# Designing a minibinder against a Microbacterium DUF3060 protein

The target was a DUF3060 domain-containing protein from Microbacterium, or possibly one domain of it.

Target sequence: MTVDPNPSTPAADPGSLSCGDGGSQSVSGSEQTVRVTGTCAELTVSGSALTVDASTATVGTLRISGDRARVVAGGIEVLVVQGNDGAVESAAGIGSVDLSGDRTTVQAAGAIAAATVRGQDNAVRAVGGIGSMTVEGRGNQVG

Starting binder: SPFFNALYEVVDELKRRFPGYSNAELADAVLAELERQGYSPADMLRNVDFLEPAVDGVIERLEAAA

In silico complex, binder last:
Amino acid sequence: MTVDPNPSTPAADPGSLSCGDGGSQSVSGSEQTVRVTGTCAELTVSGSALTVDASTATVGTLRISGDRARVVAGGIEVLVVQGNDGAVESAAGIGSVDLSGDRTTVQAAGAIAAATVRGQDNAVRAVGGIGSMTVEGRGNQVG
Amino acid sequence: SPFFNALYEVVDELKRRFPGYSNAELADAVLAELERQGYSPADMLRNVDFLEPAVDGVIERLEAAA
């Protein structure tokens, strides 16, 4: 429950982090929505049930180690997912995907150059196609 | 997001019309055209209405290059 008589911060800015030009950011905590802007060398998402709107950001390395993360980015060079039950969307391509969690969905509007999927019940799709794939585990749908 | 499904459909259609281009090239062309027409990634991910004018632009460009 938020503050009853008047919210201390308007909902229009529910939390915002900036990487500036090539900085790094880290998002933790639980059940929060965070907006990330700028050009991020690295963005780390390690909490639980976090929603990260980085749709206006370009991310070098996106690391997700929490569960139930939902991340949208403008573009990603390297995606590493070790959490479970996640969803990652890139509005451009993704250079490489290293997915070892379970029940996680990754979608890219452009190409994924390389995808390595070792967990269970994951889905990795790219409208621009996936250049190379290494798929282990059970129940994964890559391509 | 309905954007990804719609993008798959338009890239498949573009591939049938321009088989000499890869899916990667066609997807990139659509995304570049959306950017040229002034749409942010957030706009694209929320609404598919922007795709048709972008696809028209891509077709014009690719036909002119043929």

All structures and effects on binding described here were computed from a model of the interface, and none was measured.

## Round 1: F4->I + A27->Q

Per the model, binding after F4->I + A27->Q moved sharply downward relative to the starting design, the lead at the outset. The variant could not be placed reliably on the target. In the lead, F4 of binder helix 1 lay across target E89, S90, Q107, A108 and A109, while A27 of helix 2 rested against target V127. Isoleucine offers less flat surface than phenylalanine, and glutamine needs much more room than alanine, so either mutation could have been responsible.

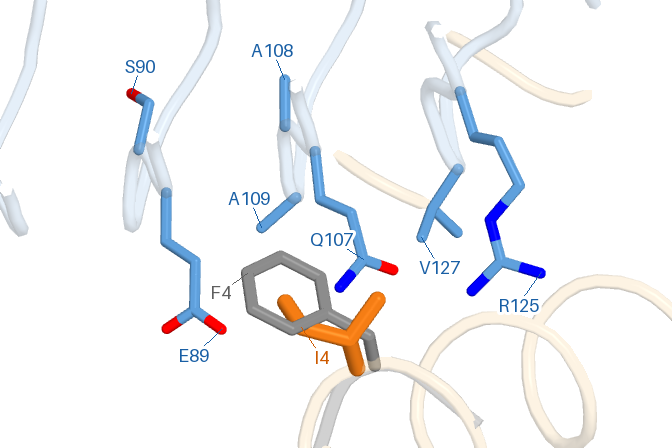
F4->I overlaid on the earlier design's pose near target E89, Q107 and A109, with the old side chain gray, the new one orange and target residues blue. These views use one predicted model apiece and draw its polar contacts as dashes; the text follows the consensus of the predictions, so the two can differ.

## Round 2: F4->T + Y8->H

Following F4->T + Y8->H, the target was predicted to be bound far worse than by the current lead. No dependable binding arrangement emerged. Binder Y8, a helical turn beyond F4, had touched target R125, A126 and V127 and hydrogen-bonded to the A126 backbone. Both mutations put smaller, more polar side chains on the binding face of helix 1, and their effects could not be separated.

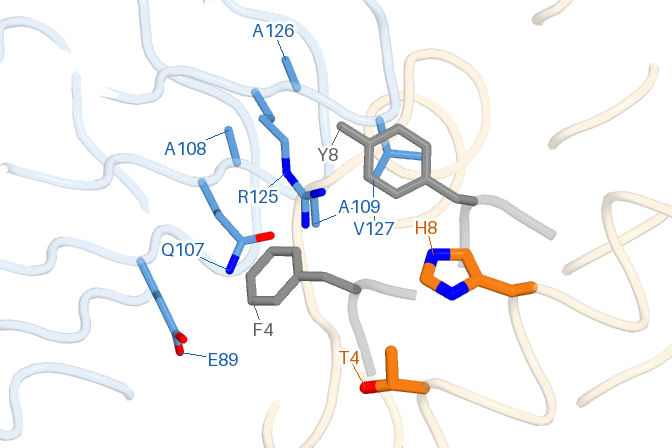
F4->T + Y8->H overlaid on the earlier design's pose, near target E89, Q107, A109, A126 and V127.

## Round 3: Y8->E

In the model, Y8->E rendered the binder much less sticky toward the target, and its position in the complex became uncertain. Glutamate replaced the ring that had lain along target R125 to V127 with a flexible, charged side chain. This version of the binder apparently depended on the tyrosine's packing or its hydrogen bond to target A126.

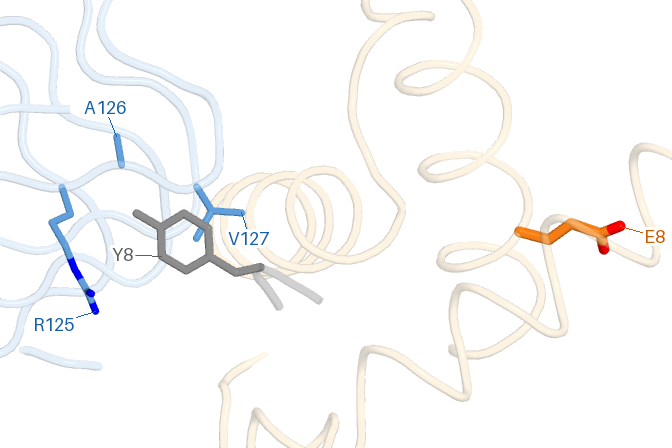
Y8->E overlaid on the earlier design's pose, beside target R125, A126 and V127.

## Round 4: S1->V + L31->M

The predicted affinity conferred by S1->V + L31->M trailed that of the current lead by a wide margin. At the binder's N-terminus, S1 had grazed target E89, and valine grazed Q107 as well. In helix 2, L31 had leaned on target A109, and methionine also reached A91. Binder P41 gained a contact with target S55.

These extra contacts did not explain the drop. Losing serine's hydroxyl or exchanging leucine for a more flexible chain may have mattered, but neither was tested alone.

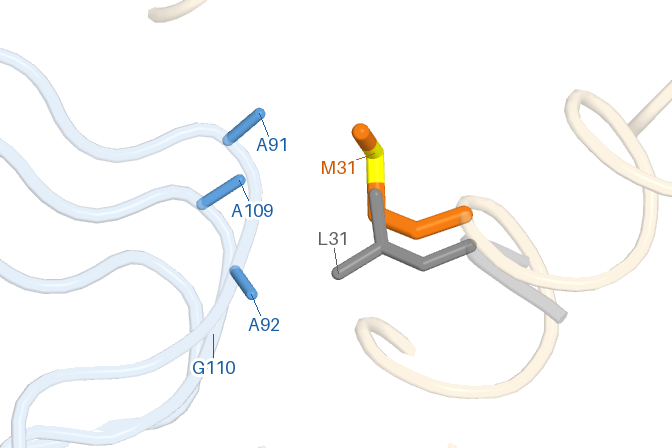
L31->M near target A91, A92, A109 and G110.

## Round 5: Y39->H

The computed effect of Y39->H on binding was favorable, and the variant became the current lead. Position 39 lies in the binder loop between helices 2 and 3, where neither tyrosine nor histidine kept a lasting contact with the target. The gain was presumably indirect, perhaps arising from how the loop positioned the helices.

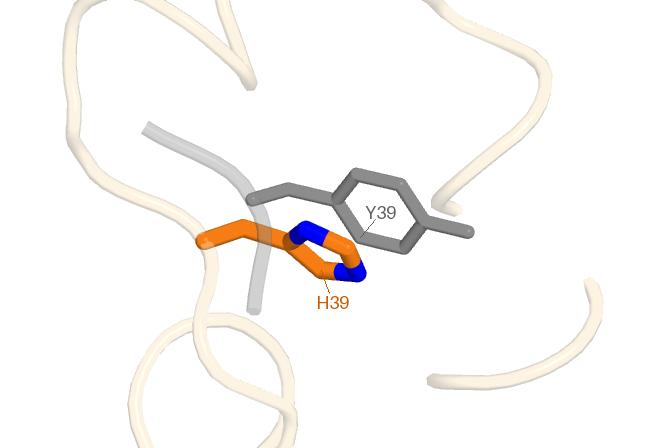
Y39->H, with no target residue close enough to be drawn.

## Round 6: N5->P

N5->P likely favored complex formation, according to the prediction, and was carried forward alongside H39. Neither residue at this helix 1 position engaged the target consistently. Nearby, however, the backbone of binder S1 gained a hydrogen bond to target E89, and the bond from binder Y8 to the target A126 backbone, seen in the starting design, reappeared. Proline restricts the backbone, so it may have settled the start of the helix in a shape that suited these bonds.

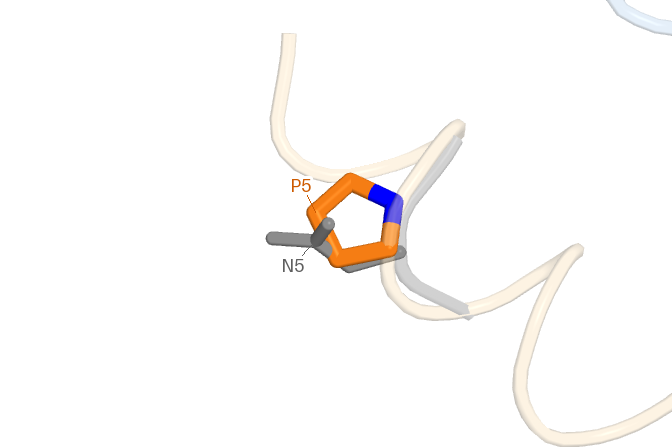
N5->P, with no target residue near enough to be shown.

## Round 7: P2->D

Per the model, binding after P2->D moved neither up nor down to any clear degree, and the current lead was retained. Position 2, at the start of binder helix 1, stayed off the target with either side chain. The hydrogen bond from the binder S1 backbone to target E89 disappeared, which suggested that this bond contributed little by itself.

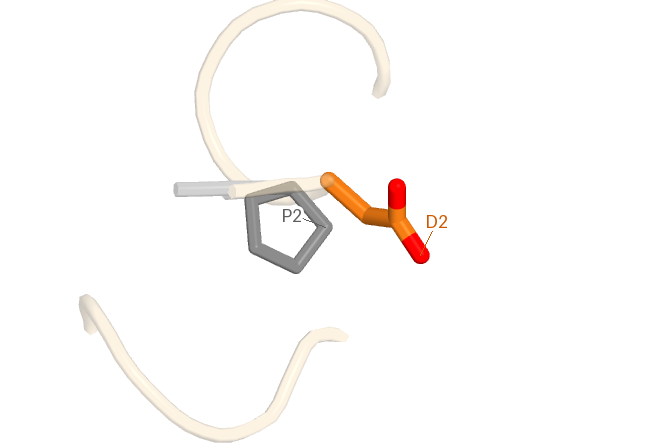
P2->D, with no target residue within drawing range.

## Round 8: A27->M

Following A27->M, the target was expected to be bound much more weakly than by the current lead. The model found no trustworthy placement for the variant. Binder A27 had met target V127 with just a methyl group. Methionine is also nonpolar but much longer, so crowding between helix 2 and the target loop was the likely problem. This also made the glutamine of round 1 a plausible contributor to that loss.

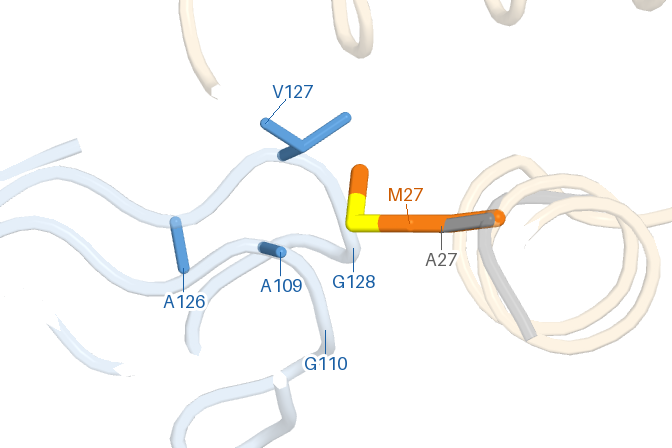
A27->M overlaid on the earlier design's pose, near target A109, G110, V127 and G128.

## Round 9: L45->I

In the prediction, L45->I made the binder less sticky toward the target, and it was not kept. L45, in binder helix 3, had rested on target A91. Isoleucine preserved that contact and added target V72, so the contacts alone did not account for the decline. Isoleucine branches closer to the backbone and suits helices less well than leucine, which may have altered the fit.

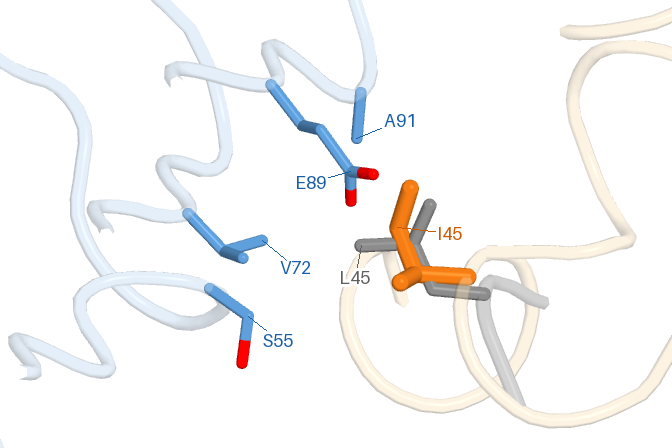
L45->I among target S55, V72, E89 and A91.

## Round 10: Y8->E + E35->R

The modelled affinity conferred by Y8->E + E35->R exceeded that of the current lead, and both mutations were carried forward with P5 and H39. Binder E8 still touched target V127 but gave up the tyrosine's packing and hydrogen bond at A126. Position 35, in binder helix 2, had no persistent target contact before or after. Binder F4 regained its contact with target S90.

Y8->E alone had been predicted to be very damaging in round 3, but it now had P5, H39 and R35 as company. The reversed charge at position 35 may have offset the new negative charge, or the earlier mutations may have made the tyrosine dispensable. Neither half of the pair could be credited individually.

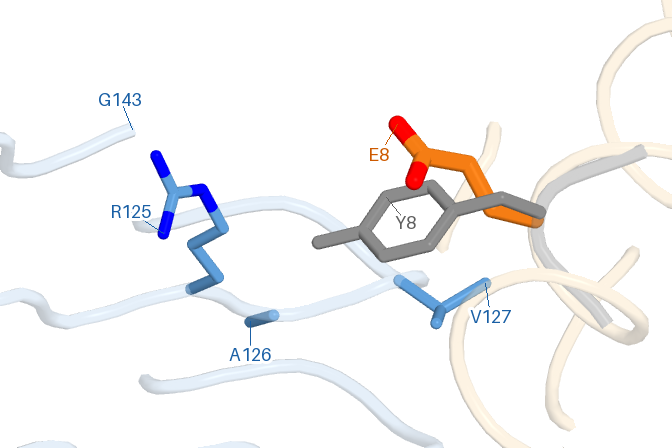
Y8->E near target R125, A126, V127 and G143.

## Round 11: F4->V

For binding to the target, F4->V was computed to be strongly unfavorable. Valine still touched target E89, Q107, A108 and A109 but no longer reached S90, and binder E8 came off target V127. New contacts formed between binder F3 and target A109 and between binder L45 and target S55, along with a hydrogen bond from binder S1 to target E89, but they did not compensate.

This single mutation isolated the importance of F4. Its broad ring probably covered the target's strand surface in a way that a small branched side chain could not.

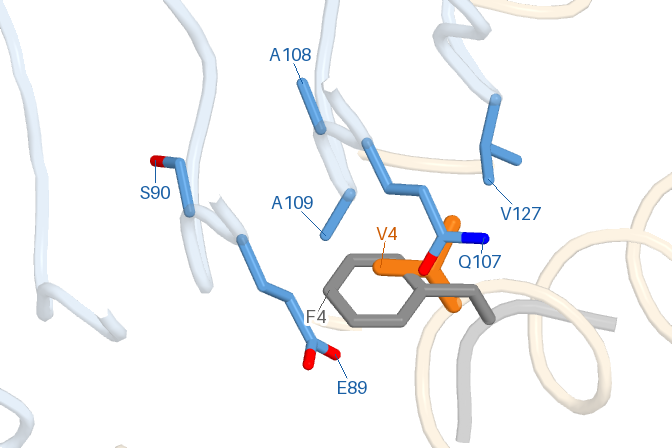
F4->V against target E89, S90, Q107, A108 and A109.

## Round 12: A24->Q + L45->F

A24->Q + L45->F likely disfavored complex formation, with a large predicted drop from the current lead. Binder A24, in helix 2, had sat against target G128 and shared a backbone-to-backbone hydrogen bond with it. Glutamine kept both interactions and also touched target A111. Phenylalanine at binder position 45 spread from target A91 to S55 and V72. The added contacts left the loss unexplained, although either bulkier side chain might have strained a close fit.

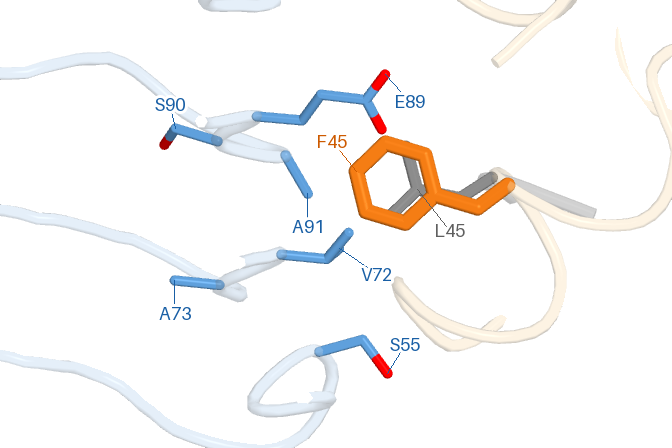
L45->F near target S55, V72, E89 and A91.

## Round 13: A24->L

Per the model, binding after A24->L fell steeply relative to the current lead. The backbone hydrogen bond to target G128 survived, but both position 24 and its binder neighbor N23 stopped packing against that glycine. Because glycine has no side chain, a partner can approach it very closely, and leucine was probably too bulky to allow this.

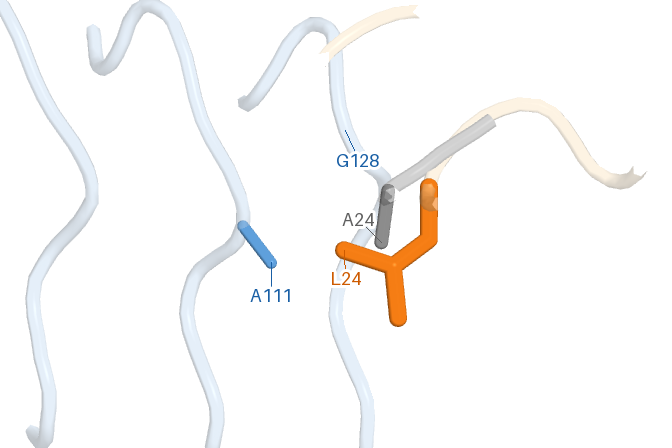
A24->L beside target A111 and G128.

## Round 14: F4->A + M44->L

Following F4->A + M44->L, the target was predicted to be held far less well than by the current lead, and no convincing complex was obtained. Alanine removed the ring that had spanned target E89, S90 and Q107 to A109. Binder M44, in helix 3, had only brushed target A91. Given round 11, the missing ring was the likelier cause, though a contribution from M44->L could not be excluded.

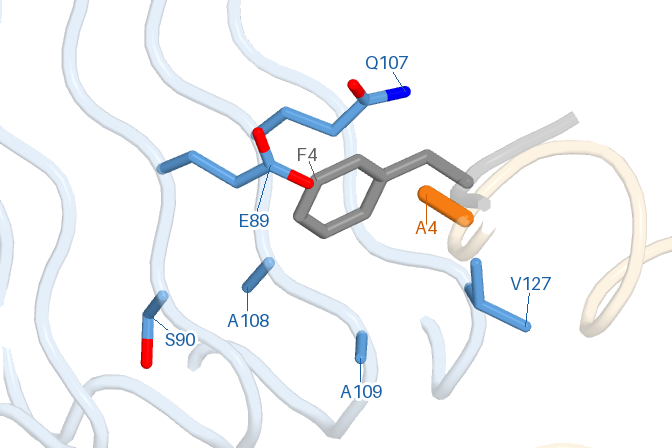
F4->A facing target E89, S90, Q107, A108 and A109.

## Round 15: E8->Q

As modelled, E8->Q left the binder about as sticky toward the target as before, so the current lead kept E8. Glutamine touched target V127 just as glutamate had. The two are similar in size and shape, which suggested that the negative charge at binder position 8 was not essential in this background.

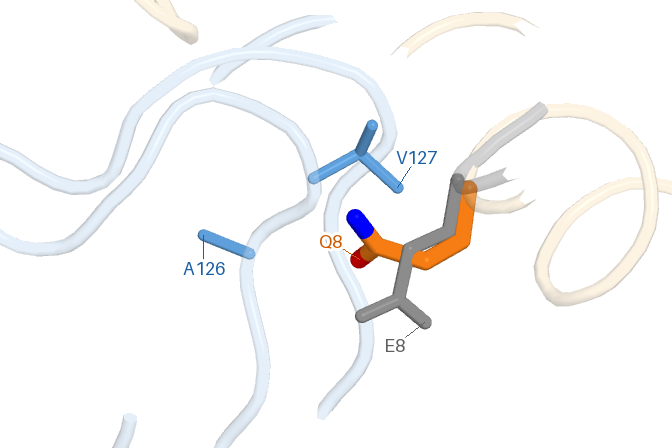
E8->Q beside target A126 and V127.

## Round 16: F4->S + L45->M

The expected affinity conferred by F4->S + L45->M fell far short of the current lead's. Of the target patch that binder F4 had covered, serine touched only Q107. Methionine at binder position 45 extended from target A91 to V72 and E89, binder F3 met target A109, and binder S1 gained a hydrogen bond to target E89. These neighbors seemed unable to stand in for the ring, although the methionine may have carried its own cost.

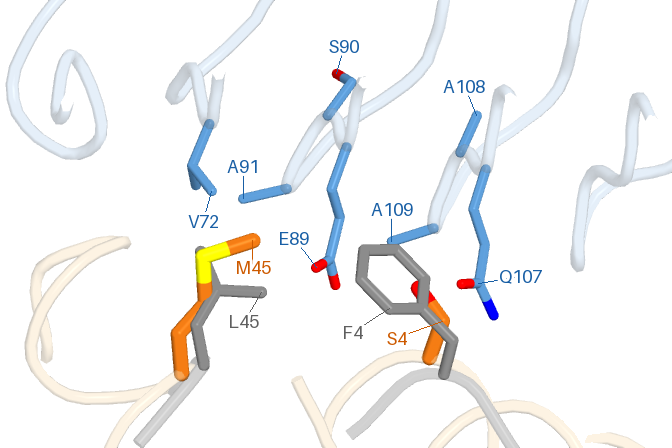
F4->S + L45->M near target V72, E89, A91, Q107 and A109.

## Round 17: A27->F

The predicted effect of A27->F on binding was highly unfavorable. As with glutamine and methionine at this binder position, the model could not settle on a bound arrangement. A rigid ring replaced the methyl group that had touched target V127, reinforcing the inference that helix 2 had little spare room there.

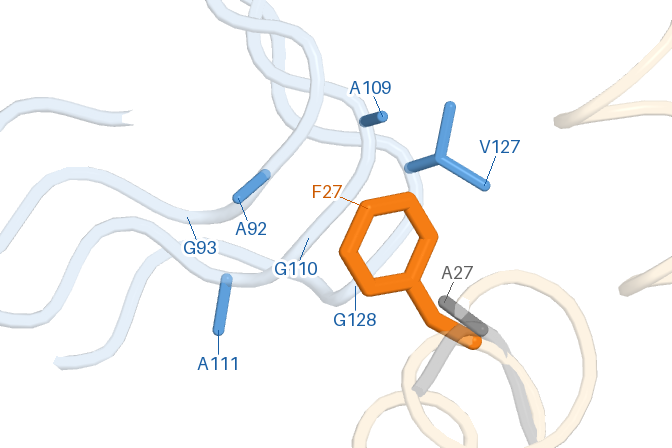
A27->F overlaid on the earlier design's pose, near target A109, G110, A111, V127 and G128.

## Round 18: L7->Y

L7->Y likely disfavored complex formation, and the computed loss was large. L7, in binder helix 1, had bridged target A109 and V127. Tyrosine kept both contacts and added a hydrogen bond to the A109 backbone. However, binder F4 lost its contact with target S90, and the binder S1 backbone lost its bond to target E89. The larger ring may have nudged helix 1 out of place, costing more than the new bond returned.

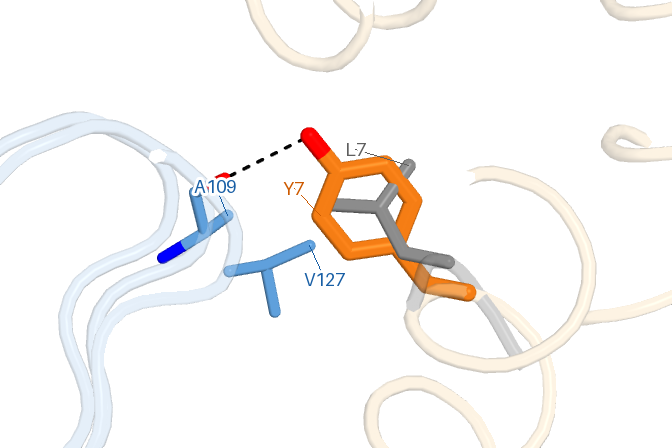
L7->Y next to target A109 and V127.

## The final design

The best design overall was the lead from round 10, carrying N5->P + Y8->E + E35->R + Y39->H. It was predicted to bind far better than the starting design, and its interface was modelled with confidence. Of the mutated residues, only E8 touched the target consistently.

Final binder: SPFFPALEEVVDELKRRFPGYSNAELADAVLAELRRQGHSPADMLRNVDFLEPAVDGVIERLEAAA

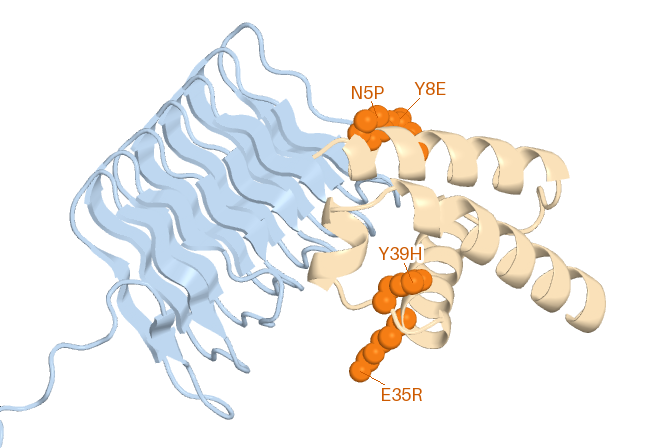
The whole final complex, with the target pale blue, the binder pale orange and side chains that differ from the start shown as orange spheres.

## What the target wants from a binder

The predictions favored a close, largely nonpolar fit. On binder helix 1, they favored phenylalanine at position 4, spanning target E89, S90 and Q107 to A109, and leucine at position 7, between target A109 and V127. Binder V11, never varied, also rested on V127. Position 8 depended on context: glutamate and glutamine served about equally alongside P5, R35 and H39, but glutamate could not replace tyrosine in the starting design.

On binder helix 2, alanine was preferred at positions 24 and 27, probably because it let the helix approach target V127 and G128, with a backbone hydrogen bond joining binder A24 to G128. Leucines at binder positions 31 and 45 covered target A109 and A91, respectively, although only position 45 was tested alone.

The predictions argued against shrinking binder F4, enlarging A24 or A27, and putting tyrosine at position 7. Extra contacts or a new hydrogen bond often accompanied weaker predicted binding. What the model favored was keeping the central packing intact while adjusting binder positions off the contact surface, such as 5 and 39.